The chemical problem at this site is that a binder has to cover exposed nonpolar side chains while also accommodating the charged and hydrogen-bonding groups scattered among them, on a surface made of strands, loops and a helix. The target is a bacterial HicB family antitoxin from a type II toxin-antitoxin system, and the binder is a helical minibinder of 89 residues.

Target sequence: MKFEDYVATIEFDPEIDMFHGSVVNLSSPVTFYGKSVEELRQEFTQSIKTYLEVCQERGIEPEKPFSGRFNLRMTPECHRALALAAARHGKSLNAFALEVLESAIDDSEVAA

Starting design: SLEREILELMKEVIKLLGEKNRIEMKMIWKKFKRAVEARSDTGIFLAIAFFRKFFERVYQQDEEEAPSEEAMKILEKILALLNEVEAQR

Folding the sequences together gives this model.
């Protein structure tokens, strides 16, 4: 379920017999509930609106769930190998890694 | 802690509310609980915002749907404690 730059996953919550939505890739839990697709979309939209209002009121920068940046933790050996491979292709580490990731994503989409 | 006391009061008032108000209060209780577990100030402020909207709405409900005096006293105490939590952050 998608609204502006935000994406939510939906799952059933048996404790209250409703569907539970969670906005992905935010450190702050932004959640919503509904019994139908229509209610879930309304609650999703309202929850994002309220989140942005709270951030503005508190002087907090709202998180963008997909900034294009993230941290990758790897072994020193893997880091060295990646850097050497990037250099052999005449690319920065970031540019080479991006190509590999984009290729893997394309393969996943074709196989799906 | 204030957060723990708030969660217990929310659970207590849920038992006193009519079905519509009870469902909404359960959702707010879950939002607040998850925010406390995540140690997220922004999540706590968000849950407080939803509680304030709920409180204002039930305060203006028709007599048939309005919470009992007992339930309203608990809701008022929850609001006061939430204001303290907000002020500490």
């Amino acid at each position: 379920m998608k609204f502006e730059d935000y994406v939510a996953t939906i799952e059933f919550d048996p404790e209250i017999d409703m569907f539970h939505g969670s906005v992905v890739n935010l450190s702050s839990p932004v959640t919503f509930y509904g019994k139908s697709v229509e209610e879930l979309r309304q609650e999703f939209t309202q929850s994002i609106k309220t989140y942005l209002e709270v951030c503005q009121e508190r002087g907090i920068e709202p998180e963008k769930p997909f900034s294009g940046r993230f941290n990758l933790r790897m072994t020193p050996e893997c880091h060295r190998a990646l850097a050497l491979a990037a250099a052999r292709h005449g690319k920065s580490l970031n540019a080479f890694a991006l190509e590999v990731l984009e290729s893997a994503i394309d393969d996943s989409e074709v196989a799906a | 802690s204030l957060e723990r006391e708030i969660l217990e009061l929310m659970k207590e008032v849920i038992k006193l509310l009519g079905e519509k108000n009870r469902i909404e209060m359960k959702m707010i209780w879950k939002k607040f609980k998850r925010a406390v577990e995540a140690r997220s100030d922004t999540g706590i402020f968000l849950a407080i915002a939803f509680f304030r909207k709920f409180f204002e709405r039930v305060y203006q409900q028709d007599e048939e749907e309005a919470p009992s005096e007992e339930a309203m006293k608990i809701l008022e105490k929850i609001l006061a404690l939430l204001n303290e939590v907000e002020a500490q952050r």

All the structures and outcomes here come from model predictions, not from experiments. Each variant is compared with the reference, meaning the best design so far. Bare residue names such as P29 belong to the target; binder residues are labelled as such or given by position.

The first variant combines R to V at position 34 with L to I at position 46. The arginine, on the binder's second helix, hydrogen-bonds to H20, and the leucine, on its third, lies against V30, T50 and Y51. The sequence containing both mutations is predicted to bind much more tightly, and it becomes the reference. The valine rests on P29 and the isoleucine on Y51 and V54. Binder I23 now reaches M18 and binder W29 reaches E15 and I16, while hydrogen bonds to S28 and T50 and a contact with I60 disappear. The compact, branched side chains may let the helices settle better, though neither mutation can be credited alone.

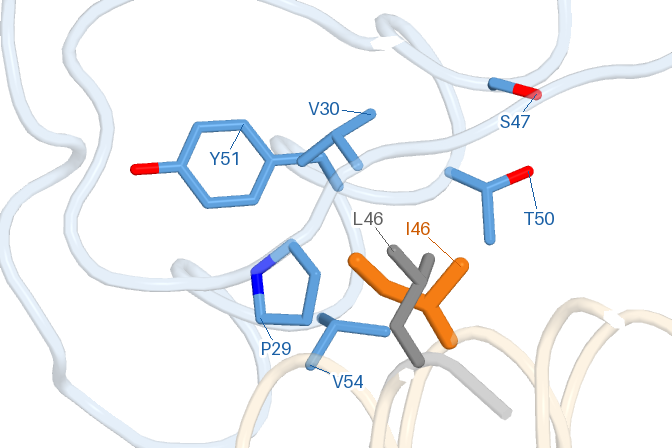
L to I at position 46, with the old side chain gray, the new one orange and target residues including V30, Y51 and V54 blue. Each close-up shows one of several predicted models, with close polar atoms joined by dashes; only those that persist from model to model count as bonds in the text.

Next is F to L at position 50, where the ring lies across Q46, S47 and T50 on the target helix. This variant is expected to bind far worse. Leucine only grazes T50, and binder I23 and W29 lose their new contacts. It seems that being hydrophobic is not enough here, and the breadth of the ring matters.

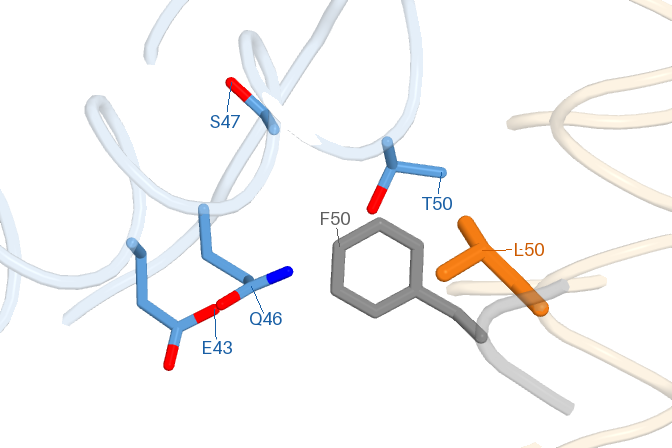
F to L at position 50, beside target Q46, S47 and T50.

At the binder's C terminus, R to W at position 89 replaces a residue that makes a backbone hydrogen bond to R58. What this does, basically, is reduce predicted binding. Tryptophan lies against R58, but that contact at a probably mobile chain end may not repay the lost hydrogen bond.

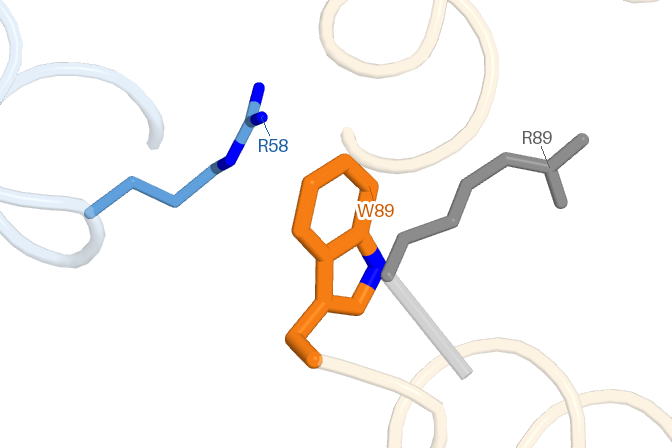
R to W at position 89, with target R58.

Another variant pairs I to Y at position 46 with R to Q at position 89. The isoleucine touches Y51 and V54, and the arginine has its backbone bond to R58. The computed affinity declines sharply. Tyrosine contacts V30, S47, T50 and Y51 and hydrogen-bonds to S47 and the T31 backbone, while glutamine hardly reaches R58. Binder W29 and K30 both come off I16, so the larger ring may be shifting the binder, but the two mutations are not separated.

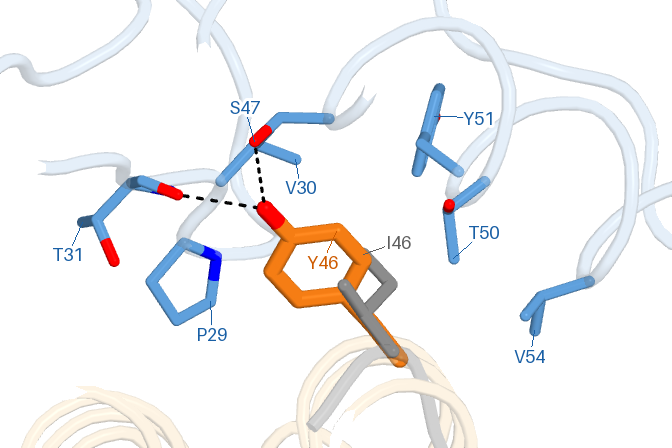
I to Y at position 46, among target V30, T31, S47, T50 and Y51.

With V to W at position 34, the small side chain on P29 becomes a very large one. The resulting sequence binds much more loosely in the model. Tryptophan spreads over H20, S22, P29 and T31, yet binder W29 leaves E15 and I16, and binder K30 leaves I16. Extra local contact probably comes at the expense of how the rest of that helix sits.

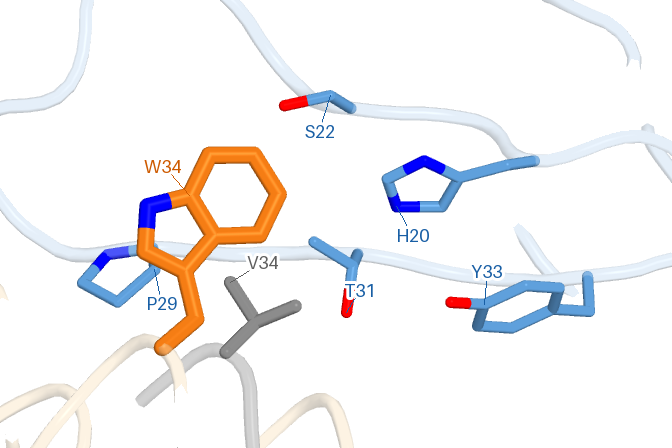
V to W at position 34, with target H20, S22, P29 and T31.

T to H at position 42 changes a residue that sits against S28 and Y51, near the start of the binder's third helix. The prediction is that this variant binds far worse. Histidine keeps both neighbors and adds a hydrogen bond to S28, so the contacts do not explain the loss.

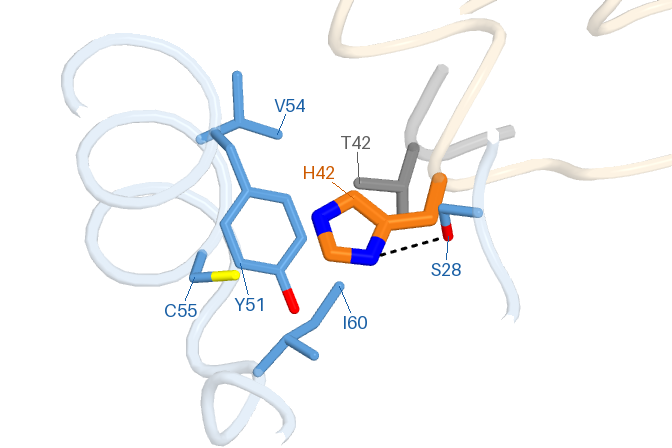
T to H at position 42, near target S28 and Y51.

Now take K to R at position 53, where lysine only brushes Q46, T50 and E53. The effect is to boost predicted binding, and the mutation joins the reference. Arginine lies against T50, hydrogen-bonds to it and forms a salt bridge with E53. Its longer reach and broad guanidinium group probably let it engage both partners at once.

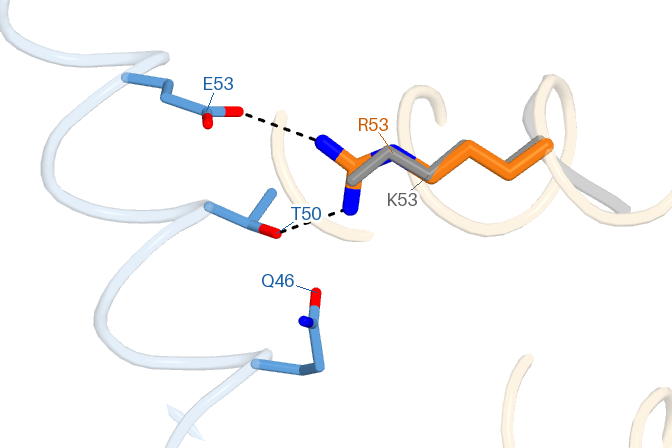
K to R at position 53, with target Q46, T50 and E53.

A to I at position 49 enlarges a side chain that is just within reach of T50. For this variant, the modelled affinity declines. Isoleucine makes fuller contact with T50, so the contacts offer no clear reason, though crowding between the helices is possible.

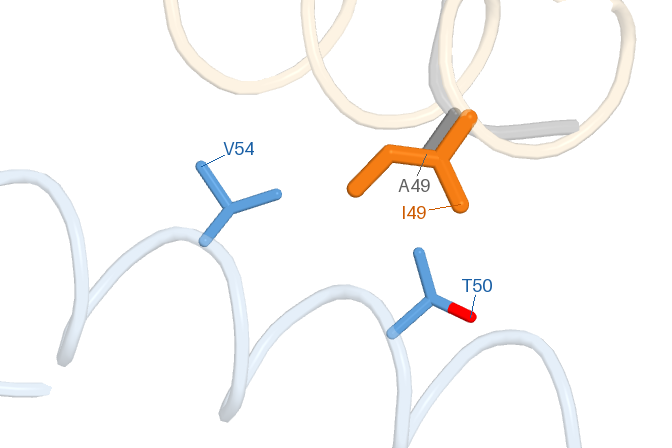
A to I at position 49, beside target T50 and V54.

V to Q at position 34 comes together with R to T at position 53, replacing the valine on P29 and the arginine that holds T50 and E53. The sequence containing this pair is predicted to bind much more loosely. Glutamine hydrogen-bonds to T31, threonine finds no stable partner, and binder W29 and K30 slip off I16. Losing either the nonpolar contact or the salt bridge could contribute.

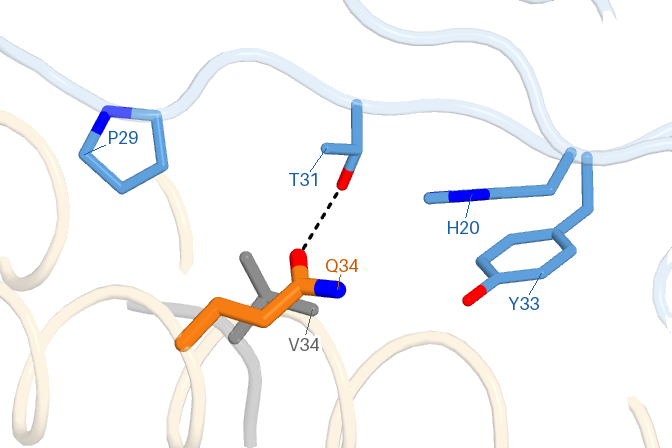
V to Q at position 34, near target H20, P29 and T31.

On the binder's second helix, M to K at position 27 alters a residue lying over M18 and Y33. This variant probably binds better, according to the model, and is carried forward as the reference. Lysine retains both contacts and adds salt bridges to E39 and E43. Its hydrocarbon stem apparently stands in for methionine while its charged tip reaches the acids, a net gain even with binder E24 now close to the like charge of E43.

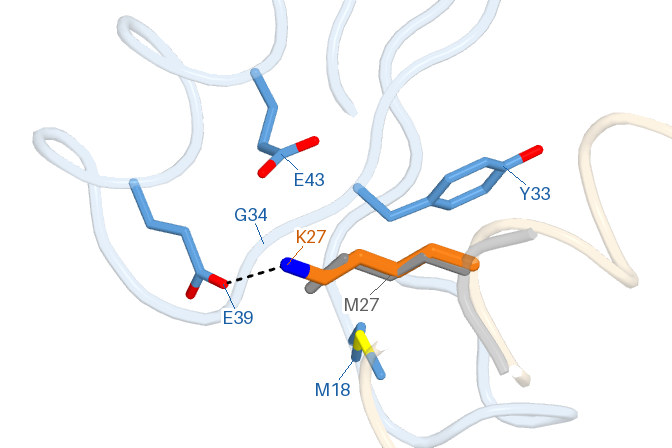
M to K at position 27, among target M18, Y33, E39 and E43.

The next pair is I to F at position 23 and K to N at position 31. The isoleucine touches M18, and the lysine hydrogen-bonds to both S47 and the T31 backbone. Together they greatly reduce predicted binding. Phenylalanine contacts M18, K35 and E39, while asparagine bonds only to T31. The shorter side chain may be unable to link the target's strand and helix, although the new ring could also be responsible.

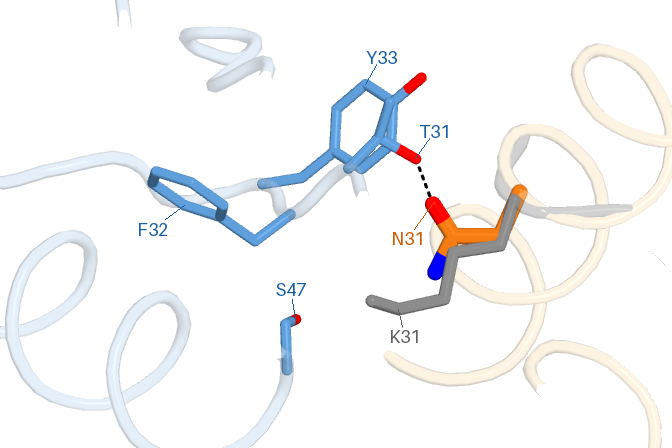
K to N at position 31, with target T31 and S47.

K to R at position 30 keeps the charge of a lysine that pairs with D13 and E15 and leans on I16 and Y33. The computed affinity declines. Arginine has all the same partners, which leaves the result unexplained by contacts alone.

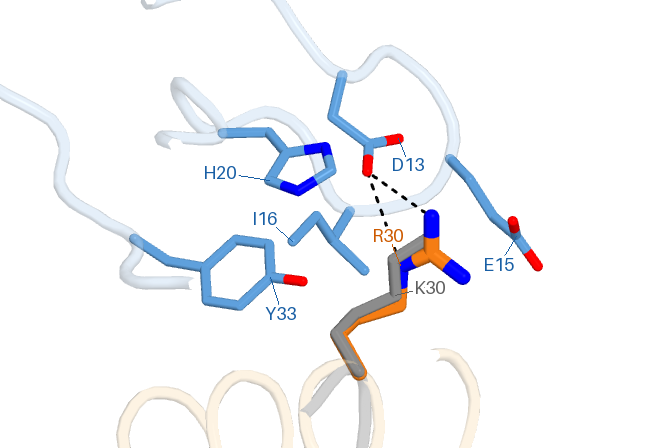
K to R at position 30, among target D13, E15, I16 and Y33.

G to Y at position 43 puts a ring where glycine lightly touches S28 and P29. This sequence is expected to bind much more loosely. Tyrosine contacts S28, P29 and V30 and hydrogen-bonds to the S28 backbone, but binder S40 loses P29 and binder T42 loses S28. Having no side chain here likely lets the binder approach this loop closely.

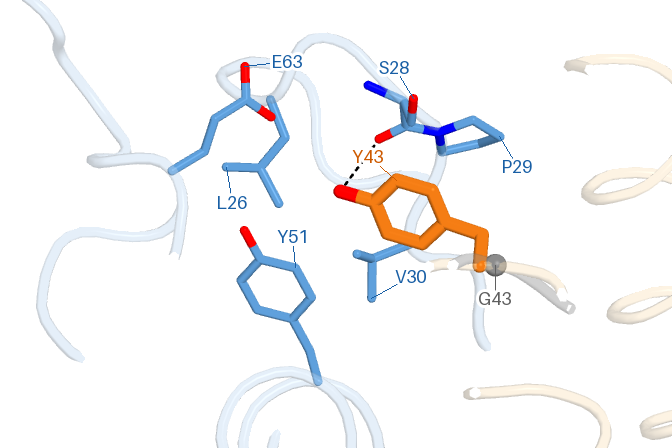
G to Y at position 43, beside target S28, P29 and V30.

F to I at position 50 returns to the ring covering Q46, S47 and T50. The variant is predicted to bind worse. Isoleucine holds only T50, and binder R53 no longer lies snugly against that residue. As with leucine, a smaller aliphatic side chain seems to cover too little of the helix.

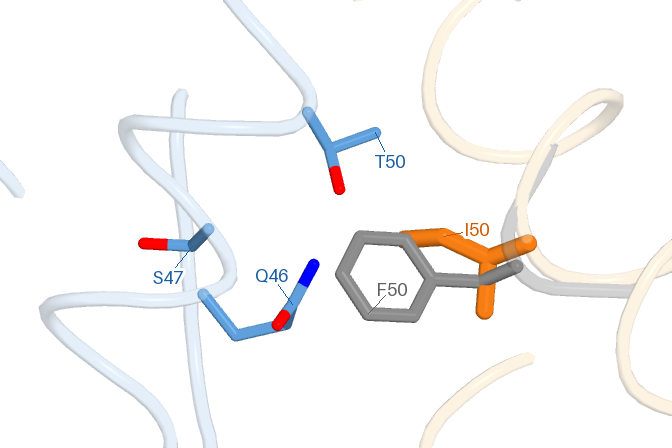
F to I at position 50, with target Q46, S47 and T50.

On the binder's fourth helix, E to D at position 86 shortens the acid paired with R58. Basically, this leaves modelled binding as it was, and the reference keeps glutamate. Aspartate still makes the salt bridge, perhaps because the flexible R58 can adjust to either length.

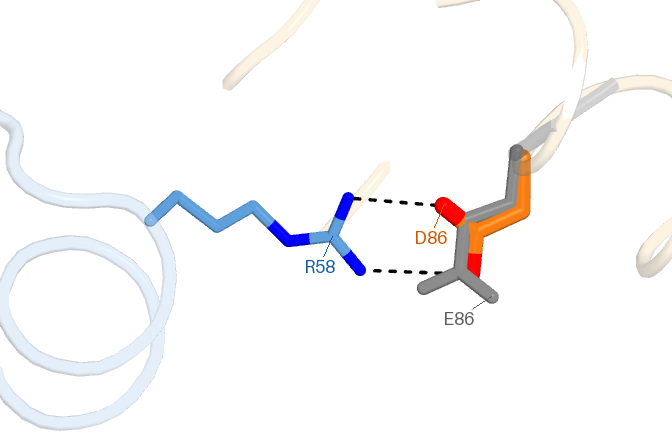
E to D at position 86, with target R58.

K to R at position 33 exchanges the base in a salt bridge with E15. The predicted affinity holds roughly steady, so lysine stays. Arginine forms the same bridge, suggesting that charge matters more than shape here.

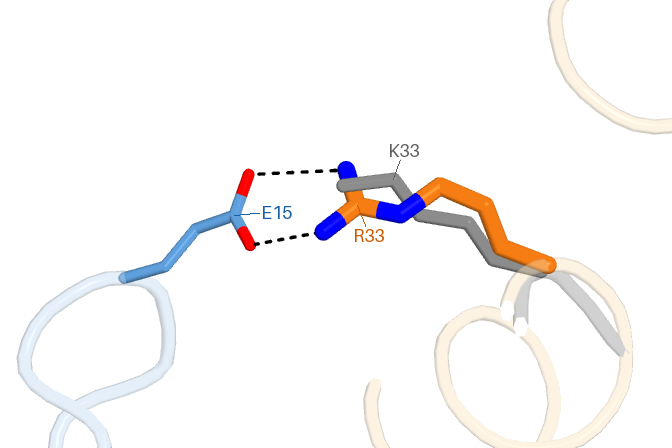
K to R at position 33, with target E15.

A to I at position 35 is combined with T to F at position 42. The alanine skims P29, and the threonine sits against S28 and Y51. The sequence containing both binds more loosely in the model. Isoleucine still scarcely meets P29, while phenylalanine gives up S28 and contacts Y51, V54, C55, R58 and I60. Binder K26 also loses M18. A ring at position 42 may be unwelcome, as histidine suggests, but either mutation could carry the cost.

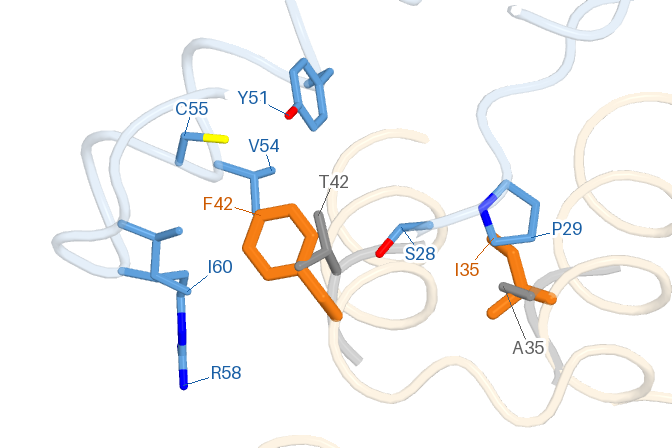
T to F at position 42 and A to I at position 35, with target P29, Y51, V54 and I60.

K to Y at position 33 puts a neutral ring in place of the lysine paired with E15. This variant is expected to bind worse. The tyrosine makes no lasting contact with the target. Given that arginine is tolerated, the missing salt bridge is the likely cause.

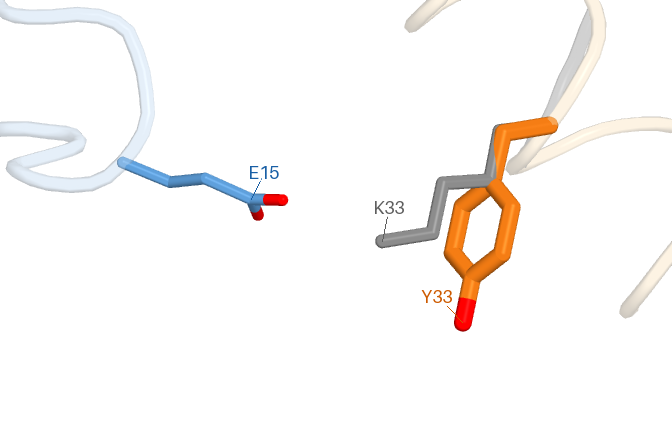
K to Y at position 33, with target E15.

A to V at position 38 accompanies I to W at position 46, where the alanine touches P29 and the isoleucine touches Y51 and V54. What the pair does is reduce computed binding. Valine stays on P29, while tryptophan extends over V30, T31, S47, T50 and Y51 and hydrogen-bonds to the S47 backbone. Binder K31 loses its bonds to T31 and S47, plausibly displaced by the indole, although the valine's share is unknown.

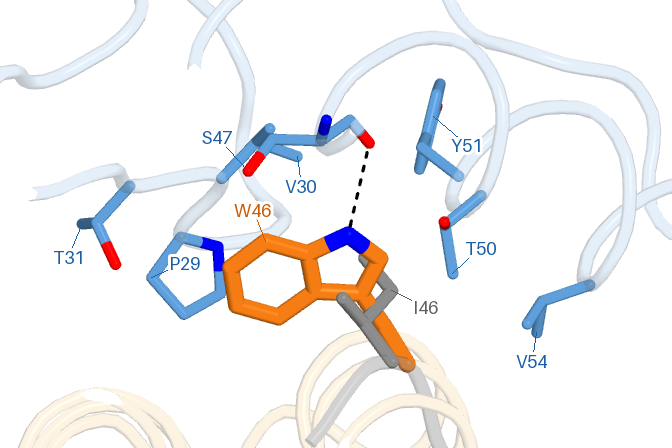
I to W at position 46, among target V30, T31, S47, T50 and Y51.

The best design of the series carries M to K at position 27, R to V at position 34, L to I at position 46 and K to R at position 53. It is predicted to bind far better than the start, and its interface is modelled with confidence.

Final sequence: SLEREILELMKEVIKLLGEKNRIEMKKIWKKFKVAVEARSDTGIFIAIAFFRRFFERVYQQDEEEAPSEEAMKILEKILALLNEVEAQR

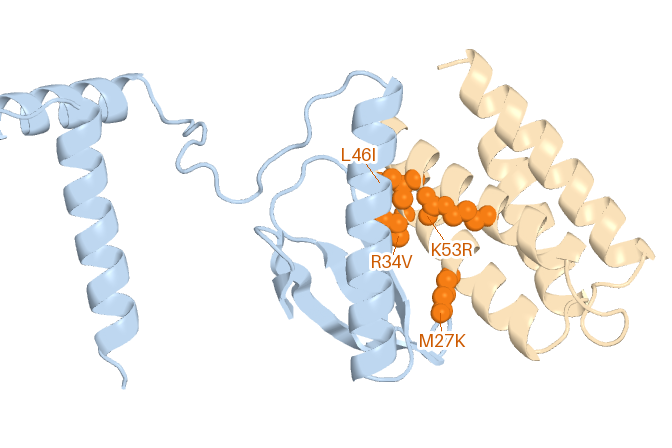
The whole final complex, with the target pale blue, the binder pale orange and the side chains that differ from the start shown as orange spheres.

For this target, the predictions favor positive side chains facing the acidic residues. On the binder's second helix, that means lysine at position 27 to cover M18 and Y33 while reaching E39 and E43, lysine rather than arginine at position 30 for D13 and E15, and either base at position 33. On the third helix, arginine at position 53 serves both T50 and E53. The charges are reversed at R58, which pairs about equally well with either acid at position 86.

Between these charged regions, the predictions favor a close fit: glycine at position 43 and threonine at position 42 by the S28 loop, and phenylalanine at position 50 across the target helix. They also favor valine at position 34 on P29, isoleucine at position 46 on Y51 and V54, and lysine at position 31 linking T31 to S47, though much of that evidence comes from paired mutations. The changes to avoid are shrinking the side chain at position 50, removing salt bridges, and adding bulk at positions 34, 42, 43, 46 or 49, where larger residues often touch more of the target and still give weaker predicted binding.